Redesigning a minibinder against L-threonine 3-dehydrogenase

The starting design was a 94-residue minibinder that laid its strands and loops against a largely helical site on L-threonine 3-dehydrogenase. All structures and outcomes here were computed, and none was measured in an assay.

Target sequence: MEFTELDRNALYDIWMSQKAKMHLTQMEMAKRLGISLHEFSALLRGNAPLTLGFVKQLCEQLHVRPRQVIPSLTERDISGSGSVYLQNRITVDGEIRNVFIEGNQVVVEYEHHLI

Starting binder: MKEKIAKLVEKAGLEIDEINEEQGELVFSTKTREKNAKKNYKKLIKLLKKEYPDYKLTPIYHIPRYDPKYKWIDVKLSKGGEKVLIEITIEPDN

Predicted complex (target, then binder):
């Protein structure tokens, strides 16, 4: 199974939020997963391909259900259907002003306030 | 450069968790408490501008999608092929 950059971004987002919540370092998580700090960092930052095993193990350690948050793993039950319905959730740093469909794209217009 | 930047990060009041090098980019994983984050960030920027005035300094503020309460800041420092990332995890006060 090949993971996309969207999957990596989602996983990184989860890592950054959950490590802050759980007070974890990269070294502590690497030890829990049985890999080196270098391997862990490479997987998170895109210098090594994501694997299903890594994604599942990391999410388990962070108490996150990967099927709820990783786009490529987000599935619904397929009962007699040749298609699936997928959901994408987009968080913007600002006020959403407008959302519309343009072909096969979702356009989100929002206001962002600088720090 | 590694040692000098580490000293500036600590002087800014940020705690360093790890320092890594990935594909020629030097990465400092750091953290702070929410109540101190603005002060630490502003001091870091001031120190970096003073010590590396010829480097491009690019801060990026992140609000995580999964849990927006746990924000973080990336501070990128670059010149030519040299790249440094200072990643600031902001731990909420409550």
């Amino acid at each position: 199974m090949e993971f996309t950059e969207l999957d990596r971004n989602a996983l990184y987002d989860i890592w950054m939020s959950q490590k802050a919540k759980m007070h974890l370092t990269q070294m502590e998580m690497a030890k829990r997963l049985g890999i080196s700090l270098h391997e862990f960092s490479a997987l998170l930052r895109g210098n090594a391909p994501l694997t299903l095993g890594f994604v599942k193990q990391l999410c388990e350690q962070l108490h996150v259900r990967p099927r709820q948050v990783i786009p490529s793993l987000t599935e619904r039950d397929i009962s007699g259907s040749g298609s699936v319905y997928l959901q994408n959730r987009i968080t913007v740093d600002g006020e959403i002003r407008n959302v519309f469909i343009e072909g096969n794209q979702v356009v989100v217009e929002y206001e962002h306030h600088l720090i | 450069m590694k040692e000098k930047i580490a000293k500036l990060v600590e002087k800014a009041g940020l705690e360093i968790d790890e320092i890594n090098e990935e594909q020629g980019e030097l990465v400092f994983s750091t953290k702070t408490r929410e109540k101190n984050a603005k002060k630490n960030y502003k001091k870091l920027i001031k120190l970096l501008k003073k010590e590396y005035p010829d480097y491009k300094l690019t801060p990026i503020y992140h609000i995580p999608r999964y849990d927006p309460k746990y924000k973080w800041i990336d501070v990128k420092l670059s010149k030519g092929g040299e790249k440094v990332l200072i990643e600031i995890t902001i731990e909420p006060d409550n």

The binder's first strand ran past the target's T25, Q26, S41 and R45. Binder loop residues Y66 and Y70, with W72 on the fourth strand, lay along the target helix spanning Y12 to K21. Each candidate was built from and compared with the best design so far, called the baseline.

Swapping R to K at position 65 and Y to D at position 66 was predicted to weaken recognition. Both original residues had hydrogen-bonded through their backbones to the target's D13, and the tyrosine had rested against I14, Q18, V64 and V69. The candidate could not be placed reliably. Losing a ring from that greasy patch was a plausible cause, though the swaps were not separated.

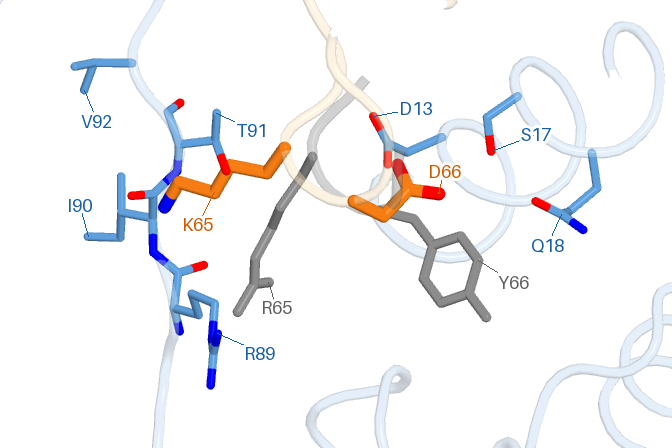
Y to D at position 66 and R to K at position 65, overlaid on the earlier pose near target D13, S17 and Q18, with old side chains gray, new ones orange and target residues blue. Here and below, any dashes link polar atoms that lie close in one sampled model; the description keeps to bonds found in a majority of the models.

The binder carrying E to K at position 22 and P to E at position 64 was predicted to fall far short of the baseline. The glutamate had hydrogen-bonded to the target's S41 and N47 beside R45, and the proline had touched S17. No dependable pose emerged. Lysine near R45, or glutamate near D13, might have brought like charges together.

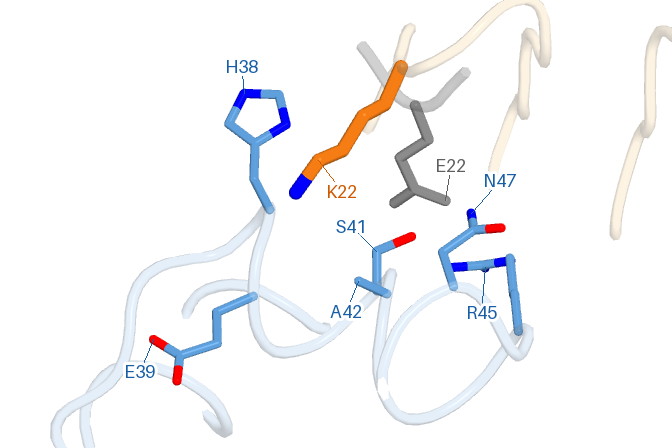
E to K at position 22, with target S41, R45 and N47.

Y to D at position 70 was classed as strongly affinity-reducing in the prediction. The ring had covered the target's S17, A20 and K21, and without it the binding arrangement became uncertain. A short, charged aspartate probably could not cover that helix surface.

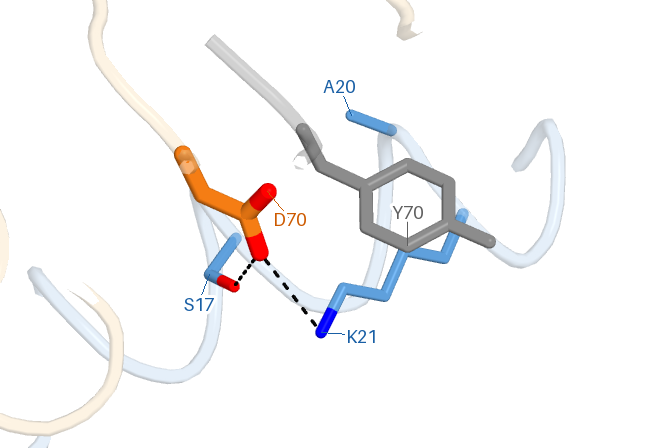
Y to D at position 70, with target S17, A20 and K21.

The candidate with Q to N at position 23 and P to S at position 64 was expected to gain a great deal of affinity. Asparagine gave up a hydrogen bond to the target's N47, while serine traded proline's S17 contact for a hydrogen bond to D13. Binder Y66 lost its backbone bond to D13, but W72 reached that residue, and binder E87 formed a salt bridge with target K19. Removing proline may have let the loop settle, although neither swap was tested alone. This became the baseline.

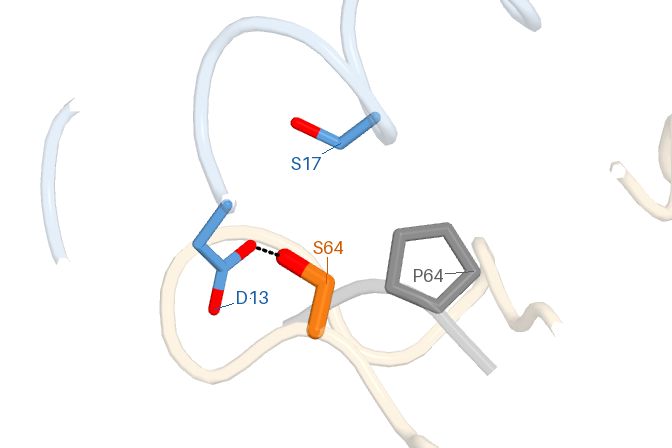
P to S at position 64, with target D13 and S17.

In silico, E to D at position 18 with E to P at position 87 lowered affinity. Binder E18 had hydrogen-bonded to the target's T25 and the backbone of Q26 and M27; of these partners, the shorter aspartate kept only Q26. Proline, which fits strands poorly, lost E87's hydrogen bond to target Y12 and salt bridges to K19 and R45. The pose moved, and either swap could have been responsible.

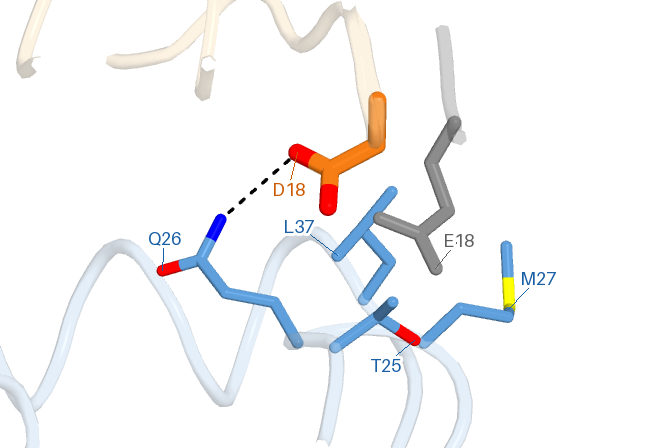
E to D at position 18, with target T25, Q26, M27 and L37.

With N to Q at position 20 and S to A at position 64, predicted recognition was essentially unaltered. Glutamine reached the target's Q26 and L37, making firmer contact than asparagine had, while alanine lost the hydrogen bond to D13. Either the effects cancelled or neither mattered much, and the baseline stayed.

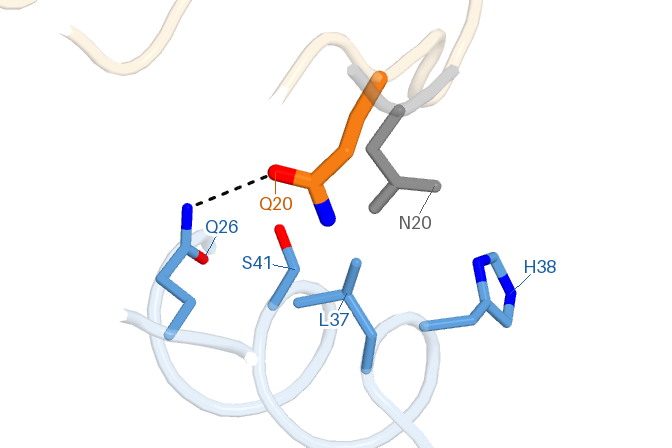
N to Q at position 20, with target Q26, L37, H38 and S41.

The binder carrying S to N at position 29 outperformed the baseline in predicted binding, and replaced it. Serine had hydrogen-bonded to the target's Q26, which asparagine only grazed, while binder E18 gained contact with target M27. These contacts did not clearly explain the improvement.

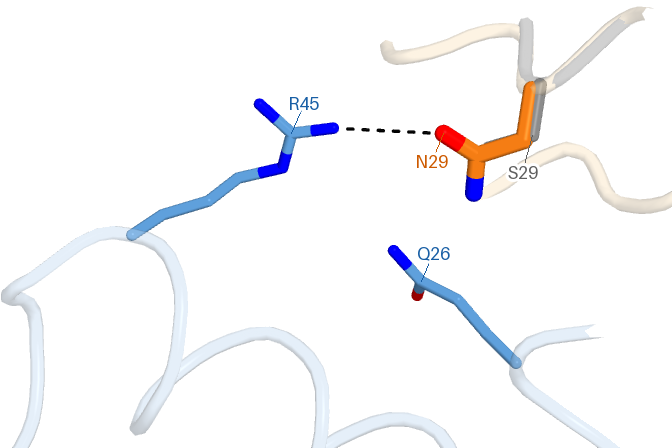
S to N at position 29, with target Q26 and R45.

E to A at position 18 was computed to be strongly affinity-reducing. Alanine kept a contact with the target's L37 but lost every interaction with T25, Q26 and M27. Backbone NH groups are good partners for a carboxylate, so this lone swap suggested that glutamate anchored the first strand there.

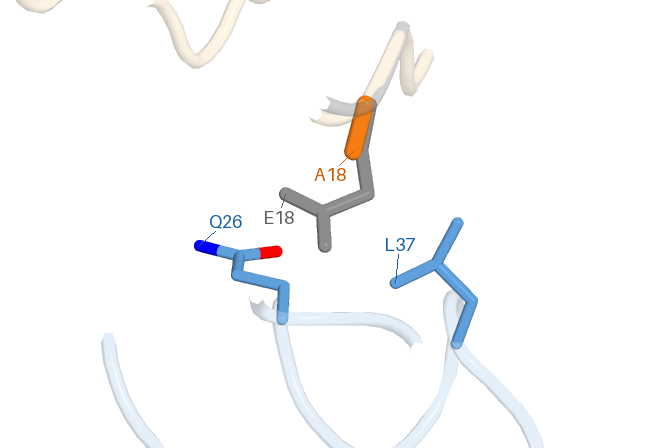
E to A at position 18, with the old binder overlaid on the new pose near target Q26 and L37.

The candidate with W to R at position 72 was expected to lose much of its affinity. Tryptophan had lain against the target's Y12, D13 and M16, and the arginine version found no convincing placement. A flexible, charged chain was probably a poor substitute for a broad ring.

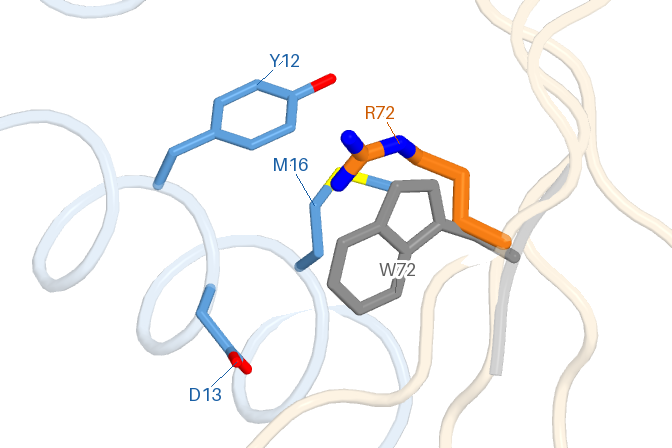
W to R at position 72, overlaid on the earlier pose near target Y12, D13 and M16.

In the calculations, Y to F at position 70 with W to P at position 72 lowered affinity sharply. Both original rings had lain along the target helix, and the pose was now unresolved. Proline removed a ring and could have disturbed the strand, making it the likelier cause, but phenylalanine was never tested alone.

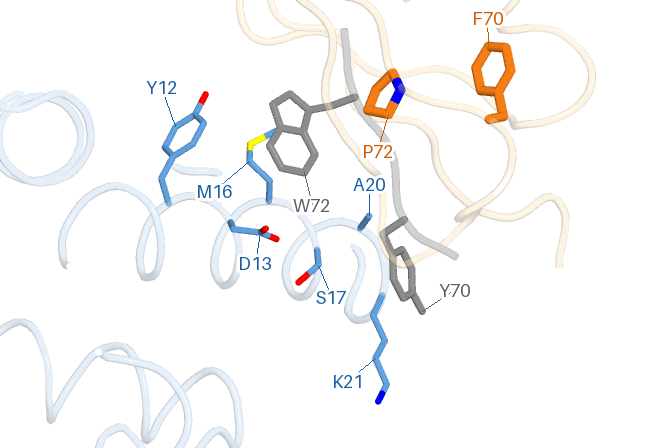
Y to F at position 70 and W to P at position 72, overlaid on the earlier pose near target Y12, M16, S17, A20 and K21.

When N to T at position 20 was paired with W to E at position 72, predicted recognition deteriorated severely. Threonine met the target's L37, and glutamate hydrogen-bonded to Y12 while still touching M16. However, the binder shifted, and its D17 and E18 lost hold of target T25. The new hydrogen bond apparently could not make up for the missing ring, though threonine's share was unknown.

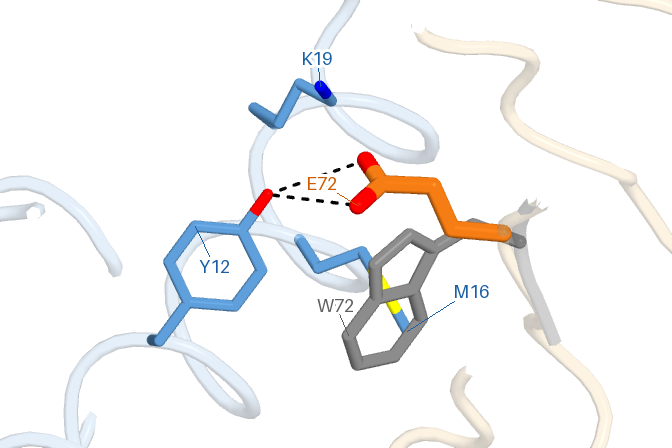
W to E at position 72, with the old binder overlaid on the new pose near target Y12, M16 and K19.

The binder carrying R to H at position 65 and E to I at position 87 was predicted to outperform the baseline. Histidine kept the backbone bond to the target's D13, and binder Y66 picked up contact with target V64. Isoleucine gave up the hydrogen bond to target Y12 and only brushed it and M16. Binder E18 and E22 also lost bonds to target T25 and N47, respectively, so the contacts explained little. Isoleucine may have suited the strand better, but neither swap earned separate credit. Both were carried forward.

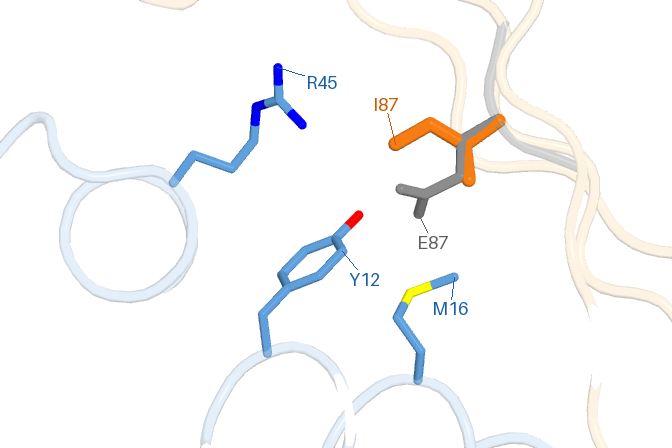
E to I at position 87, with the old binder overlaid on the new pose near target Y12, M16 and R45.

I to S at position 60 was classed as affinity-neutral in the prediction. Neither residue, on the third strand, made lasting contact with the target. Binder E22 regained its bond to target N47 without evident benefit, and the swap was not kept.

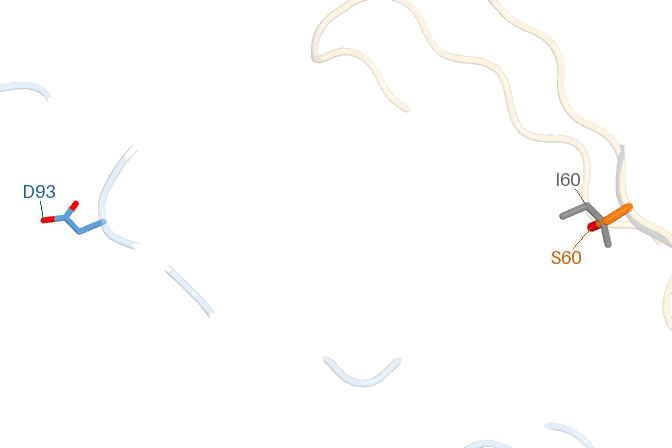
I to S at position 60, with target D93.

The candidate with P to S at position 59 was expected to keep roughly the baseline's affinity. This third-strand position did not consistently meet the target before or after, which probably explained the indifference. The baseline stood.

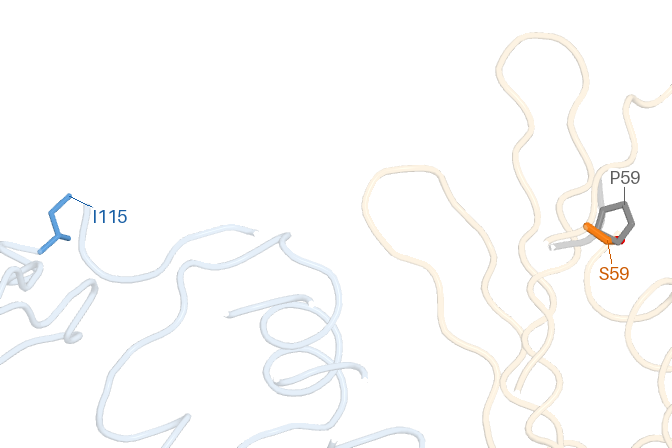
P to S at position 59, with target I115.

In silico, E to S at position 18 with H to R at position 65 lowered affinity. Serine lost the bonds to the backbone of target Q26 and M27. Arginine added a salt bridge to D13, but binder Y66 slipped off target V64. The alanine result made position 18 a natural suspect, although the returning arginine could also have contributed.

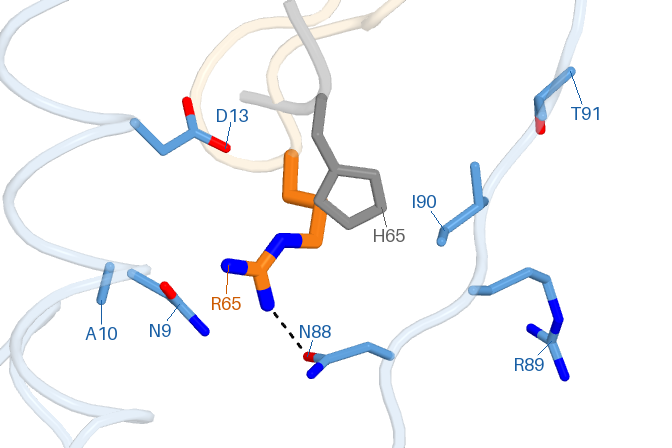
H to R at position 65, with target N9, A10, D13 and R89.

With D to R at position 17 and P to A at position 59, predicted recognition deteriorated greatly. Arginine kept aspartate's contact with the target's T25 and added a hydrogen bond to the H23 backbone. Yet the pose shifted, costing binder E22 its salt bridge to R45 and binder T89 its close fit against K19. Since alanine made no steady contact and serine had been tolerated there, the bulky, positive arginine seemed the likelier cause.

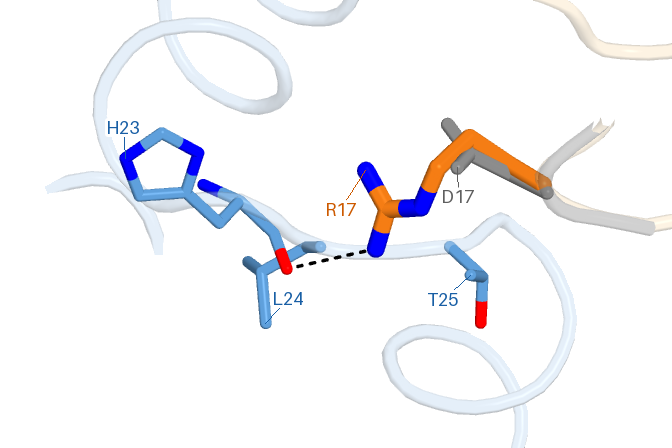
D to R at position 17, with the old binder overlaid on the new pose near target H23, L24 and T25.

The binder carrying E to V at position 22 and I to S at position 60 roughly matched the baseline in predicted binding. In a shifted pose, valine exchanged the hydrogen bond to target S41 and salt bridge to R45 for close contact with S41, A42 and N47. Serine again stayed clear of the target. Position 22 therefore seemed not to require an acid, and the baseline was retained.

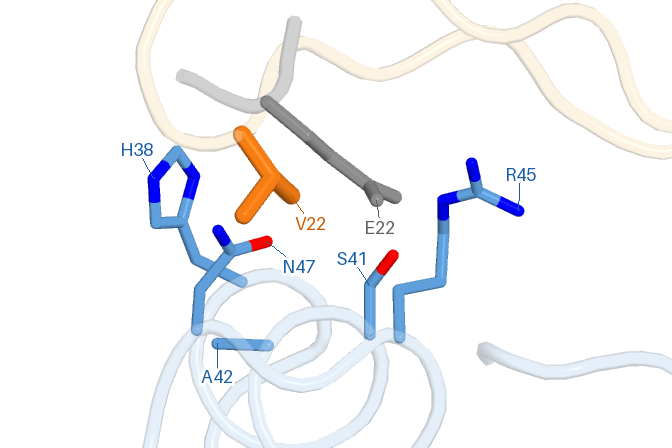
E to V at position 22, with target S41, A42, R45 and N47.

The best design carried Q to N at position 23, S to N at position 29, P to S at position 64, R to H at position 65 and E to I at position 87. It was predicted to bind far better than the start, with a confidently modelled interface.

Final binder: MKEKIAKLVEKAGLEIDEINEENGELVFNTKTREKNAKKNYKKLIKLLKKEYPDYKLTPIYHISHYDPKYKWIDVKLSKGGEKVLIIITIEPDN

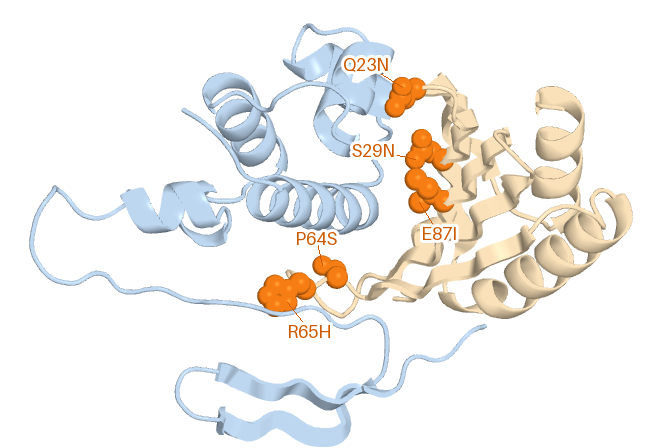
The final complex, with the target pale blue, the binder pale orange and side chains that differ from the start as orange spheres.

For this target, the predictions favor aromatic cover along the helix: binder W72 over Y12 and M16, Y70 over S17, A20 and K21, and, less certainly, Y66 against I14, V64 and V69. They also favor glutamate at binder position 18, long enough to reach the backbone of target Q26 and M27. Supporting choices are a small residue at position 64, asparagine at 29, and histidine at 65 together with isoleucine at 87. Position 22 accepts glutamate or valine, and positions 59 and 60 tolerate serine. The predictions argue against replacing the rings with charged residues or proline, shortening E18, and, on evidence from paired swaps only, placing positive charges at binder positions 17 or 22.